The binder covers a mostly helical surface on a LuxR C-terminal-related transcriptional regulator from Streptomycetaceae, where a leucine-rich patch is bordered by polar and charged side chains.

Target sequence, possibly a single domain of the protein: MTHDHLDRLRIAADRTKGLSRRRAEVLDLIGKDFSNQEIAALLQIEERTVKAHTAALFEQLGVGSRIQLAQAALLCRLEDCT

Starting minibinder, 66 residues: MSSEELRARVERMGRFIPSSDRFYRRLAREGLASPELLRQIARLLPRKKRQYRALRAEARRRAAAQ

Predicted complex (target, then binder):
Amino acid sequence: MTHDHLDRLRIAADRTKGLSRRRAEVLDLIGKDFSNQEIAALLQIEERTVKAHTAALFEQLGVGSRIQLAQAALLCRLEDCT
Amino acid sequence: MSSEELRARVERMGRFIPSSDRFYRRLAREGLASPELLRQIARLLPRKKRQYRALRAEARRRAAAQ
């Protein structure tokens, strides 16, 4: 039960190794708790482009929510996976 | 590890540790993480902080030797 949740996040953190540079940048900022609007401003791109990257992150990392993306990014930083 | 690589790593860790600590506190406060995930973060974050302090001390030692 609880192991399935943590296992999913560990798999997601491992999969961060295959991200493009831009998607890794977006994920890093999600893990710092920035909103899509803030990410768009920081990266100097449109908010809809951030939303597209976020959607791709859900698919590529196999998680279903933004909070899970942020949790995976945190685990990656704490475990030095990238 | 070169002194330049060490300095860069210390700077990166100095930036992300406070944000990671804030996010951990938010996860706990708002009930956004399982007890198992919170326990895992609680184990890892102090280890990362100790690593940071050790690397920072080494960077300061190298700077003082120049």

The patch includes target Leu6, Leu9, Ile67, Leu74, Leu75 and Leu78, which the binder meets with two helices and their connecting loop. All structures and binding outcomes here are computed predictions, not experimental measurements.

Each step mutates the parent, the best design so far. Residues belong to the binder unless marked as the target's.

## Step 1

Problem: In helix 2, Glu36 hydrogen-bonds to target Thr2 and His3 and lies against target Leu6, while Leu45 grazes target Leu78. What do Glu36Gln and Leu45Tyr do?

Solution: The pair is predicted to be harmful, so the parent stays. Gln36 only brushes target Leu6, and Tyr45 gains nothing. Losing the negative charge may matter, though the tyrosine could also be responsible.

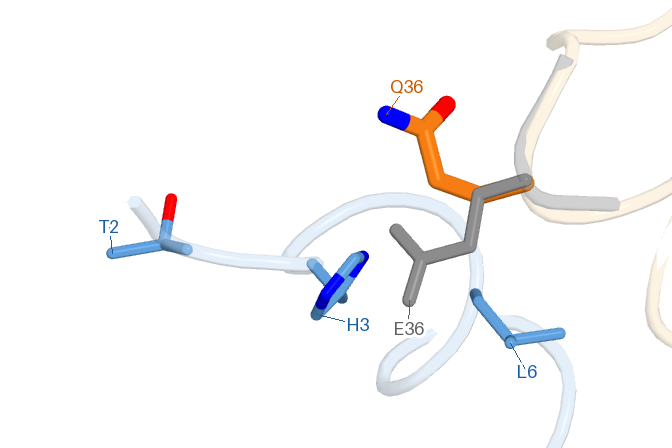
Glu36Gln, with the old side chain gray, the new one orange, and target Thr2, His3 and Leu6 blue. Throughout, dashed lines are the polar contacts of just the one model drawn; the text goes by what most predictions agree on, which may be fewer bonds.

## Step 2

Problem: Ala33, in the loop, lightly touches target Gln71. How does Ala33Glu fare?

Solution: It is computed to be highly unfavorable and is dropped. No reliable bound arrangement emerges, perhaps because a larger side chain fits poorly where the loop meets the target.

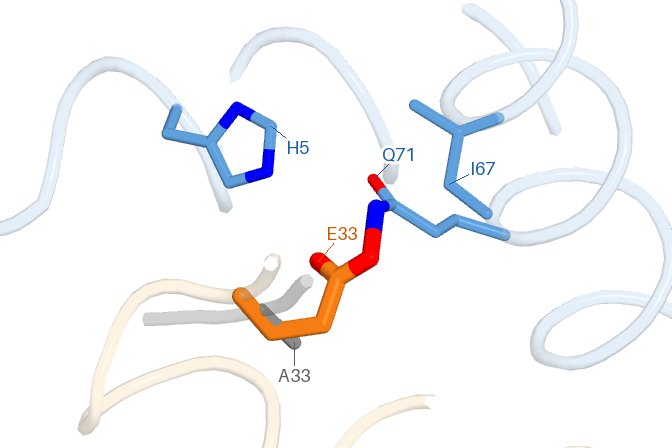
Ala33Glu with target His5, Ile67 and Gln71.

## Step 3

Problem: Glu36Asp shortens the side chain that hydrogen-bonds to target Thr2 and His3, while Gln51Glu alters a helix 2 residue grazing target Asp80. What follows?

Solution: The pair is predicted to be harmless but no improvement, and the parent stays. Asp36 rests on target Leu6 without the hydrogen bonds, and Glu51 sits near the like-charged target Asp80. Alongside step 1, this suggests that charge at position 36 matters more than those bonds.

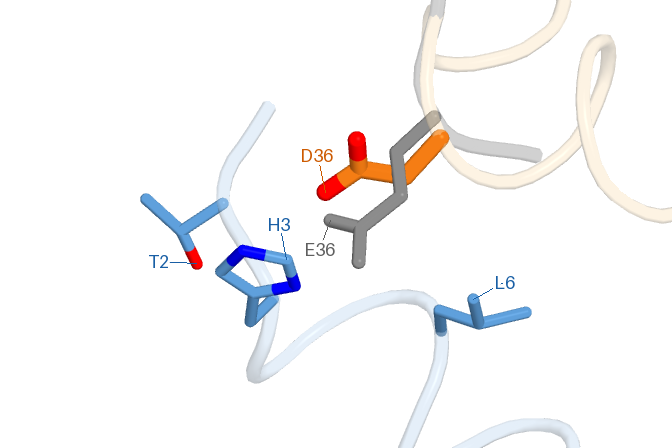
Glu36Asp with target Thr2, His3 and Leu6.

## Step 4

Problem: Ser19 in helix 1 skims target Lys32 and Arg77, and Gln40 in helix 2 skims target Arg10, Leu75 and Glu79. What comes of Ser19Phe with Gln40Leu?

Solution: The variant is predicted to bind more tightly and becomes the parent. Phe19 lies against target Gly31, Lys32 and Asp33, Leu40 meets target Leu6 and Leu75, and Leu37 gains target Leu6. Both mutations plausibly bury more nonpolar surface, but their shares cannot be separated.

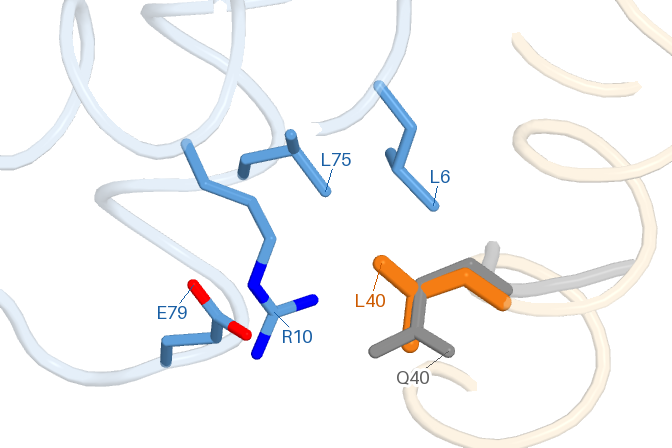
Gln40Leu with target Leu6, Arg10, Leu75 and Glu79.

## Step 5

Problem: Phe16 in helix 1 rests on target Arg77, and Leu40 on target Leu6 and Leu75. How do Phe16Leu and Leu40Trp compare?

Solution: Together they are computed to be unfavorable and are not kept. Leu16 contacts target Lys32 and Arg77. Trp40 touches target Leu6 and Arg10 and hydrogen-bonds to target Glu79, but leaves target Leu75. Phe19 and Leu37 also lose some packing. Tryptophan may be too bulky here, although it is not tested alone.

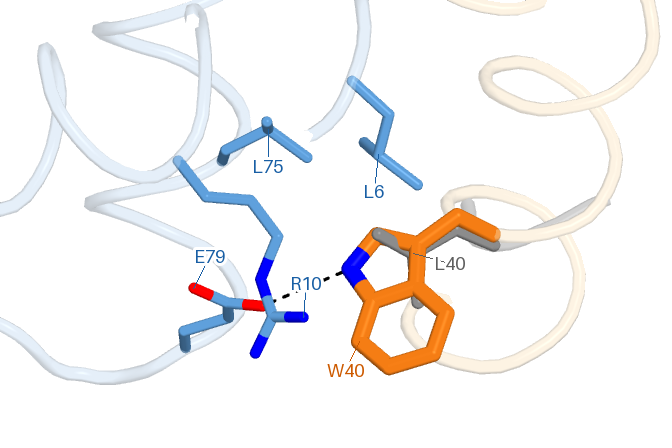
Leu40Trp with target Leu6, Arg10, Leu75 and Glu79.

## Step 6

Problem: Phe23 in helix 1 sits against target Ile67, Ala70, Gln71 and Leu74. What does Phe23Met do?

Solution: It is predicted to be helpful and is carried forward. Met23 contacts target Gly31, Asp33 and Ala70. Phe19 trades target Gly31 and Asp33 for target Phe34, Arg26 settles against target Asp33, and Leu37 loses target Leu6. The flexible methionine may let helix 1 fit the target's loop better.

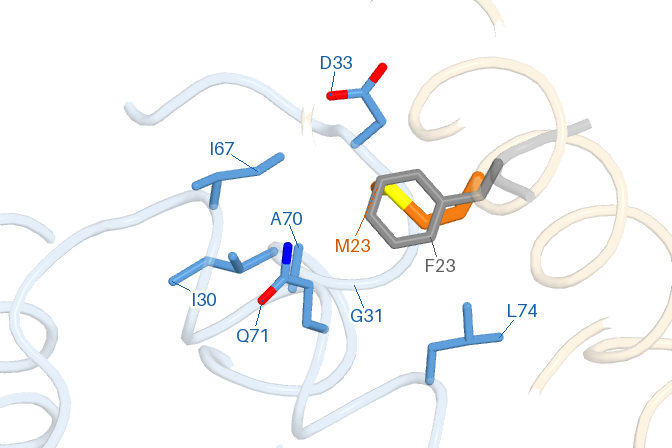
Phe23Met with target Gly31, Asp33, Ile67, Ala70, Gln71 and Leu74.

## Step 7

Problem: In helix 2, Leu37 contacts target Leu9, Gln71 and Leu75, and Ile41 contacts target Leu74. What happens with Leu37Ser and Ile41Pro?

Solution: The variant is predicted to bind far more weakly and is discarded. It cannot be placed on the target with confidence. Serine removes hydrophobic bulk and proline tends to break helices, so either could be the cause.

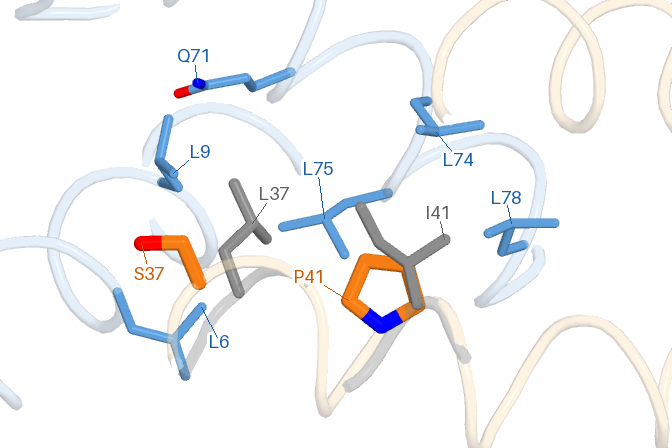
Leu37Ser and Ile41Pro, laid onto the parent's pose, with target Leu9, Gln71, Leu74 and Leu75.

## Step 8

Problem: Lys48 in helix 2 lies along target Leu78 and forms a salt bridge with target Asp80. What is the effect of Lys48Trp?

Solution: It is predicted to be very harmful, so lysine stays. Trp48 still touches target Leu78 and hydrogen-bonds to the backbone of target Arg77, while Phe16 gains target Leu74. These contacts apparently cannot replace the lost salt bridge.

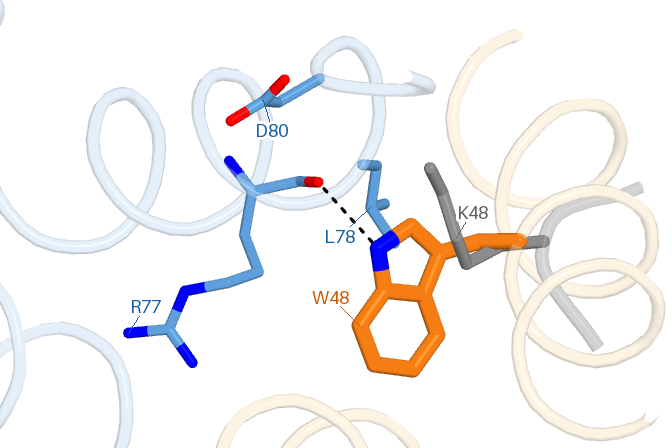
Lys48Trp with target Arg77, Leu78 and Asp80.

## Step 9

Problem: Ser20 in helix 1 makes only glancing contact with target Leu74, Arg77 and Leu78. How does Ser20Ala fare?

Solution: The mutation is computed to be unfavorable and is dropped. Ala20 just reaches target Leu74. Phe16 gains packing, but Phe19 swaps target Phe34 for target Gly31, Met23 leaves target Asp33, and Arg9 loses its salt bridge to target Asp80. Serine may help set how helix 1 sits.

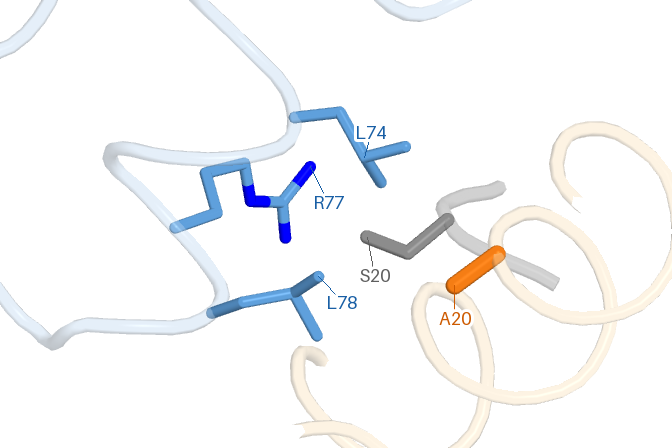
Ser20Ala with target Leu74, Arg77 and Leu78.

## Step 10

Problem: Ser20 grazes target Leu74, Arg77 and Leu78, while Leu44 in helix 2 rests on target Leu78 and Glu79. What do Ser20Tyr and Leu44Tyr do?

Solution: Much weaker binding is predicted, and the parent stays. Tyr20 hydrogen-bonds to target Asp28 and contacts target Gly31, Leu74 and Arg77, but Tyr44 hardly reaches target Leu78. Leu37 and Lys48 lose packing, and Arg9 its salt bridge. Either ring may push helix 2 off the leucine patch.

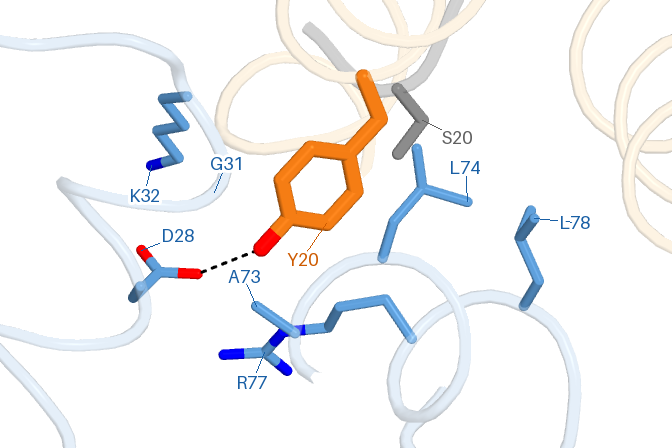
Ser20Tyr with target Asp28, Gly31, Leu74 and Arg77.

## Step 11

Problem: Leu27 in helix 1 contacts target Ile67 and Gln71, and Leu44 contacts target Leu78 and Glu79. What about Leu27Ile with Leu44Lys?

Solution: The pair is computed to be about neutral and is not adopted. Lys44 keeps target Leu78 and forms a salt bridge with target Glu79, while Arg15 and Arg22 gain hydrogen bonds. Ile27 and Leu32 lose target Ile67, however, and Leu32 loses its backbone hydrogen bond to target Gln71. Gains and losses may cancel.

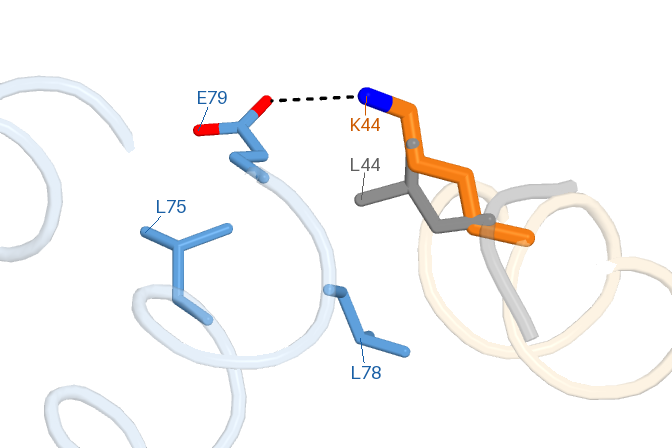
Leu44Lys with target Leu75, Leu78 and Glu79.

## Step 12

Problem: Phe16 leans on target Arg77, and Leu37 on target Leu9, Gln71 and Leu75. What results from Phe16Leu with Leu37Met?

Solution: This combination is computed to be favorable and becomes the parent. Leu16 keeps target Arg77, and Met37 keeps target Leu9 and Gln71. The contacts do not explain the gain, and neither mutation can be credited alone.

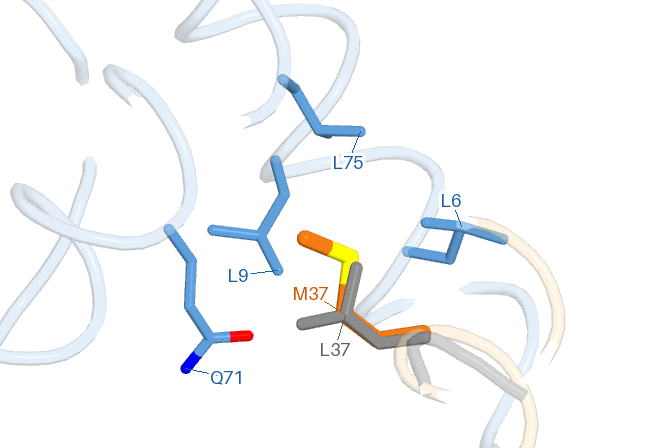
Leu37Met with target Leu6, Leu9, Gln71 and Leu75.

## Step 13

Problem: Phe19 lies against target Lys32 and Phe34. What does Phe19Met do?

Solution: The variant is predicted to bind much more weakly, so phenylalanine stays. Met19 retains target Lys32 but loses target Phe34, suggesting that contact between the aromatic rings is valuable.

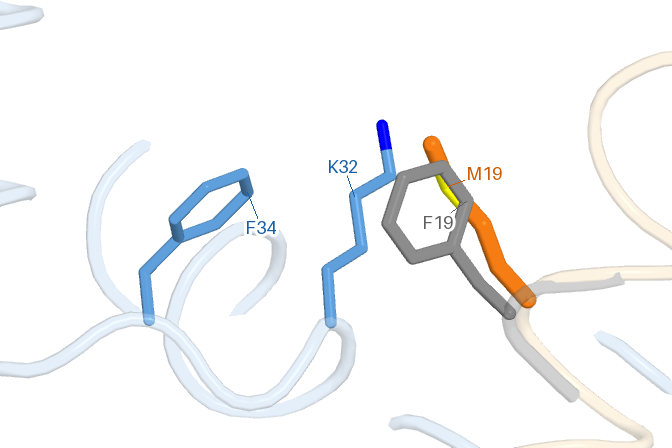
Phe19Met with target Lys32 and Phe34.

## Step 14

Problem: Phe19Arg replaces the ring touching target Lys32 and Phe34, while Ala42Arg changes a helix 2 residue with no consistent target contact. What follows?

Solution: The pair is predicted to be very harmful and is dropped. Arg19 touches both target residues and hydrogen-bonds to the backbone of target Lys32. Arg42 finds no steady partner, and Met23 loses a contact it makes in the parent with target Leu74. Arginine probably substitutes poorly for the ring, though Ala42Arg may contribute.

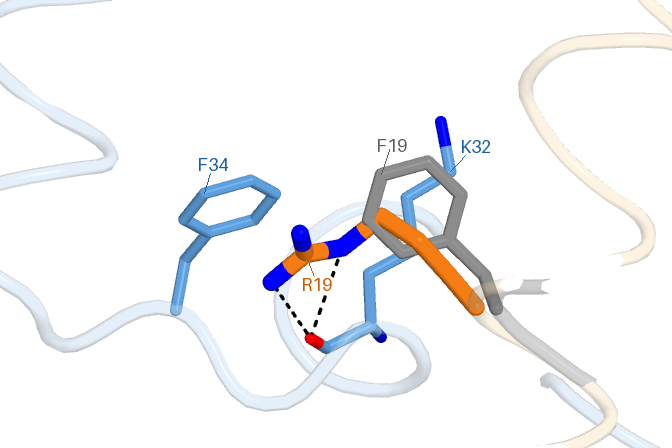
Phe19Arg with target Lys32 and Phe34.

## Step 15

Problem: Ser20 skims target Leu74, Arg77 and Leu78, and Ala33 skims target Gln71. How do Ser20Asn and Ala33Val fare?

Solution: They are computed to be strongly unfavorable together, leaving the parent unchanged. Asn20 presses on target Leu74 and Leu78 and hydrogen-bonds to target Arg77, and Val33 meets target Gln71. Target Leu6 now contacts Met37 instead of Leu40. Despite the added contacts, extra bulk at either position may disturb the overall fit.

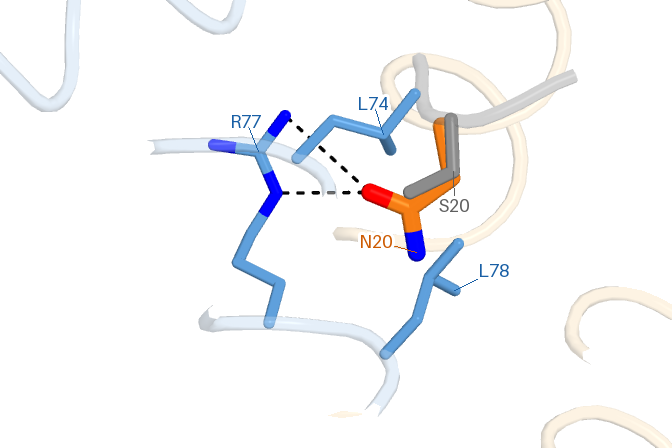
Ser20Asn with target Leu74, Arg77 and Leu78.

## Step 16

Problem: Phe19 contacts target Lys32 and Phe34, and Leu27 contacts target Ile67 and Gln71. What comes of Phe19Asn with Leu27Met?

Solution: The variant is predicted to bind far more weakly and is not kept. Met27 preserves leucine's contacts, but Asn19 loses target Phe34 and Met23 loses target Leu74. Given step 13, the missing ring is the likelier cause.

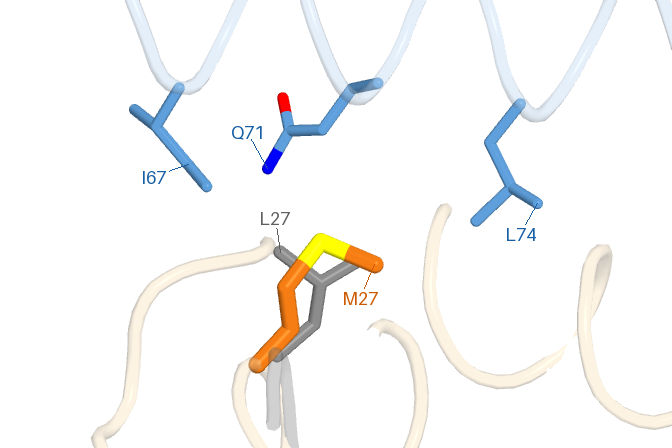
Leu27Met with target Ile67, Gln71 and Leu74.

## What this target wants

The best design comes from step 12. It carries Phe16Leu, Ser19Phe, Phe23Met, Leu37Met and Gln40Leu, and is predicted to bind far more tightly than the start.

Final sequence: MSSEELRARVERMGRLIPFSDRMYRRLAREGLASPEMLRLIARLLPRKKRQYRALRAEARRRAAAQ

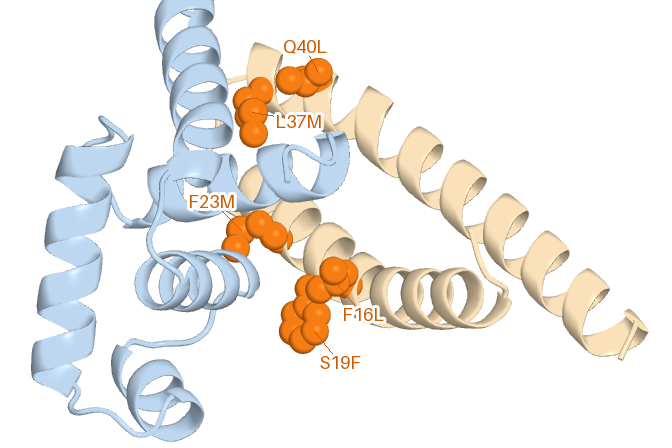
The final complex, with the target pale blue, the binder pale orange and side chains that differ from the start as orange spheres.

On helix 1, the predictions favor an aromatic ring at position 19, against target Lys32 and Phe34, and methionine over phenylalanine at 23, against target Asp33, Ala70 and Leu74. Single mutations support both. Around them, Leu16 meets target Arg77, Arg26 pairs with target Asp33, and Leu27 and the loop's Leu32 hold target Ile67 and Gln71.

On helix 2, they favor nonaromatic hydrophobic side chains at 37, 40 and 41 over the target's leucines, leucine or perhaps lysine at 44, and probably an acid at 36, although this evidence comes from paired mutations. The case for Lys48, whose positive charge faces target Asp80, is more direct.

The predictions also favor keeping the small Ser20 and Ala33, and they argue against proline within helix 2 and large rings at 40, 44 or 48. A new hydrogen bond is not expected to repay the loss of good packing or of the salt bridge at position 48.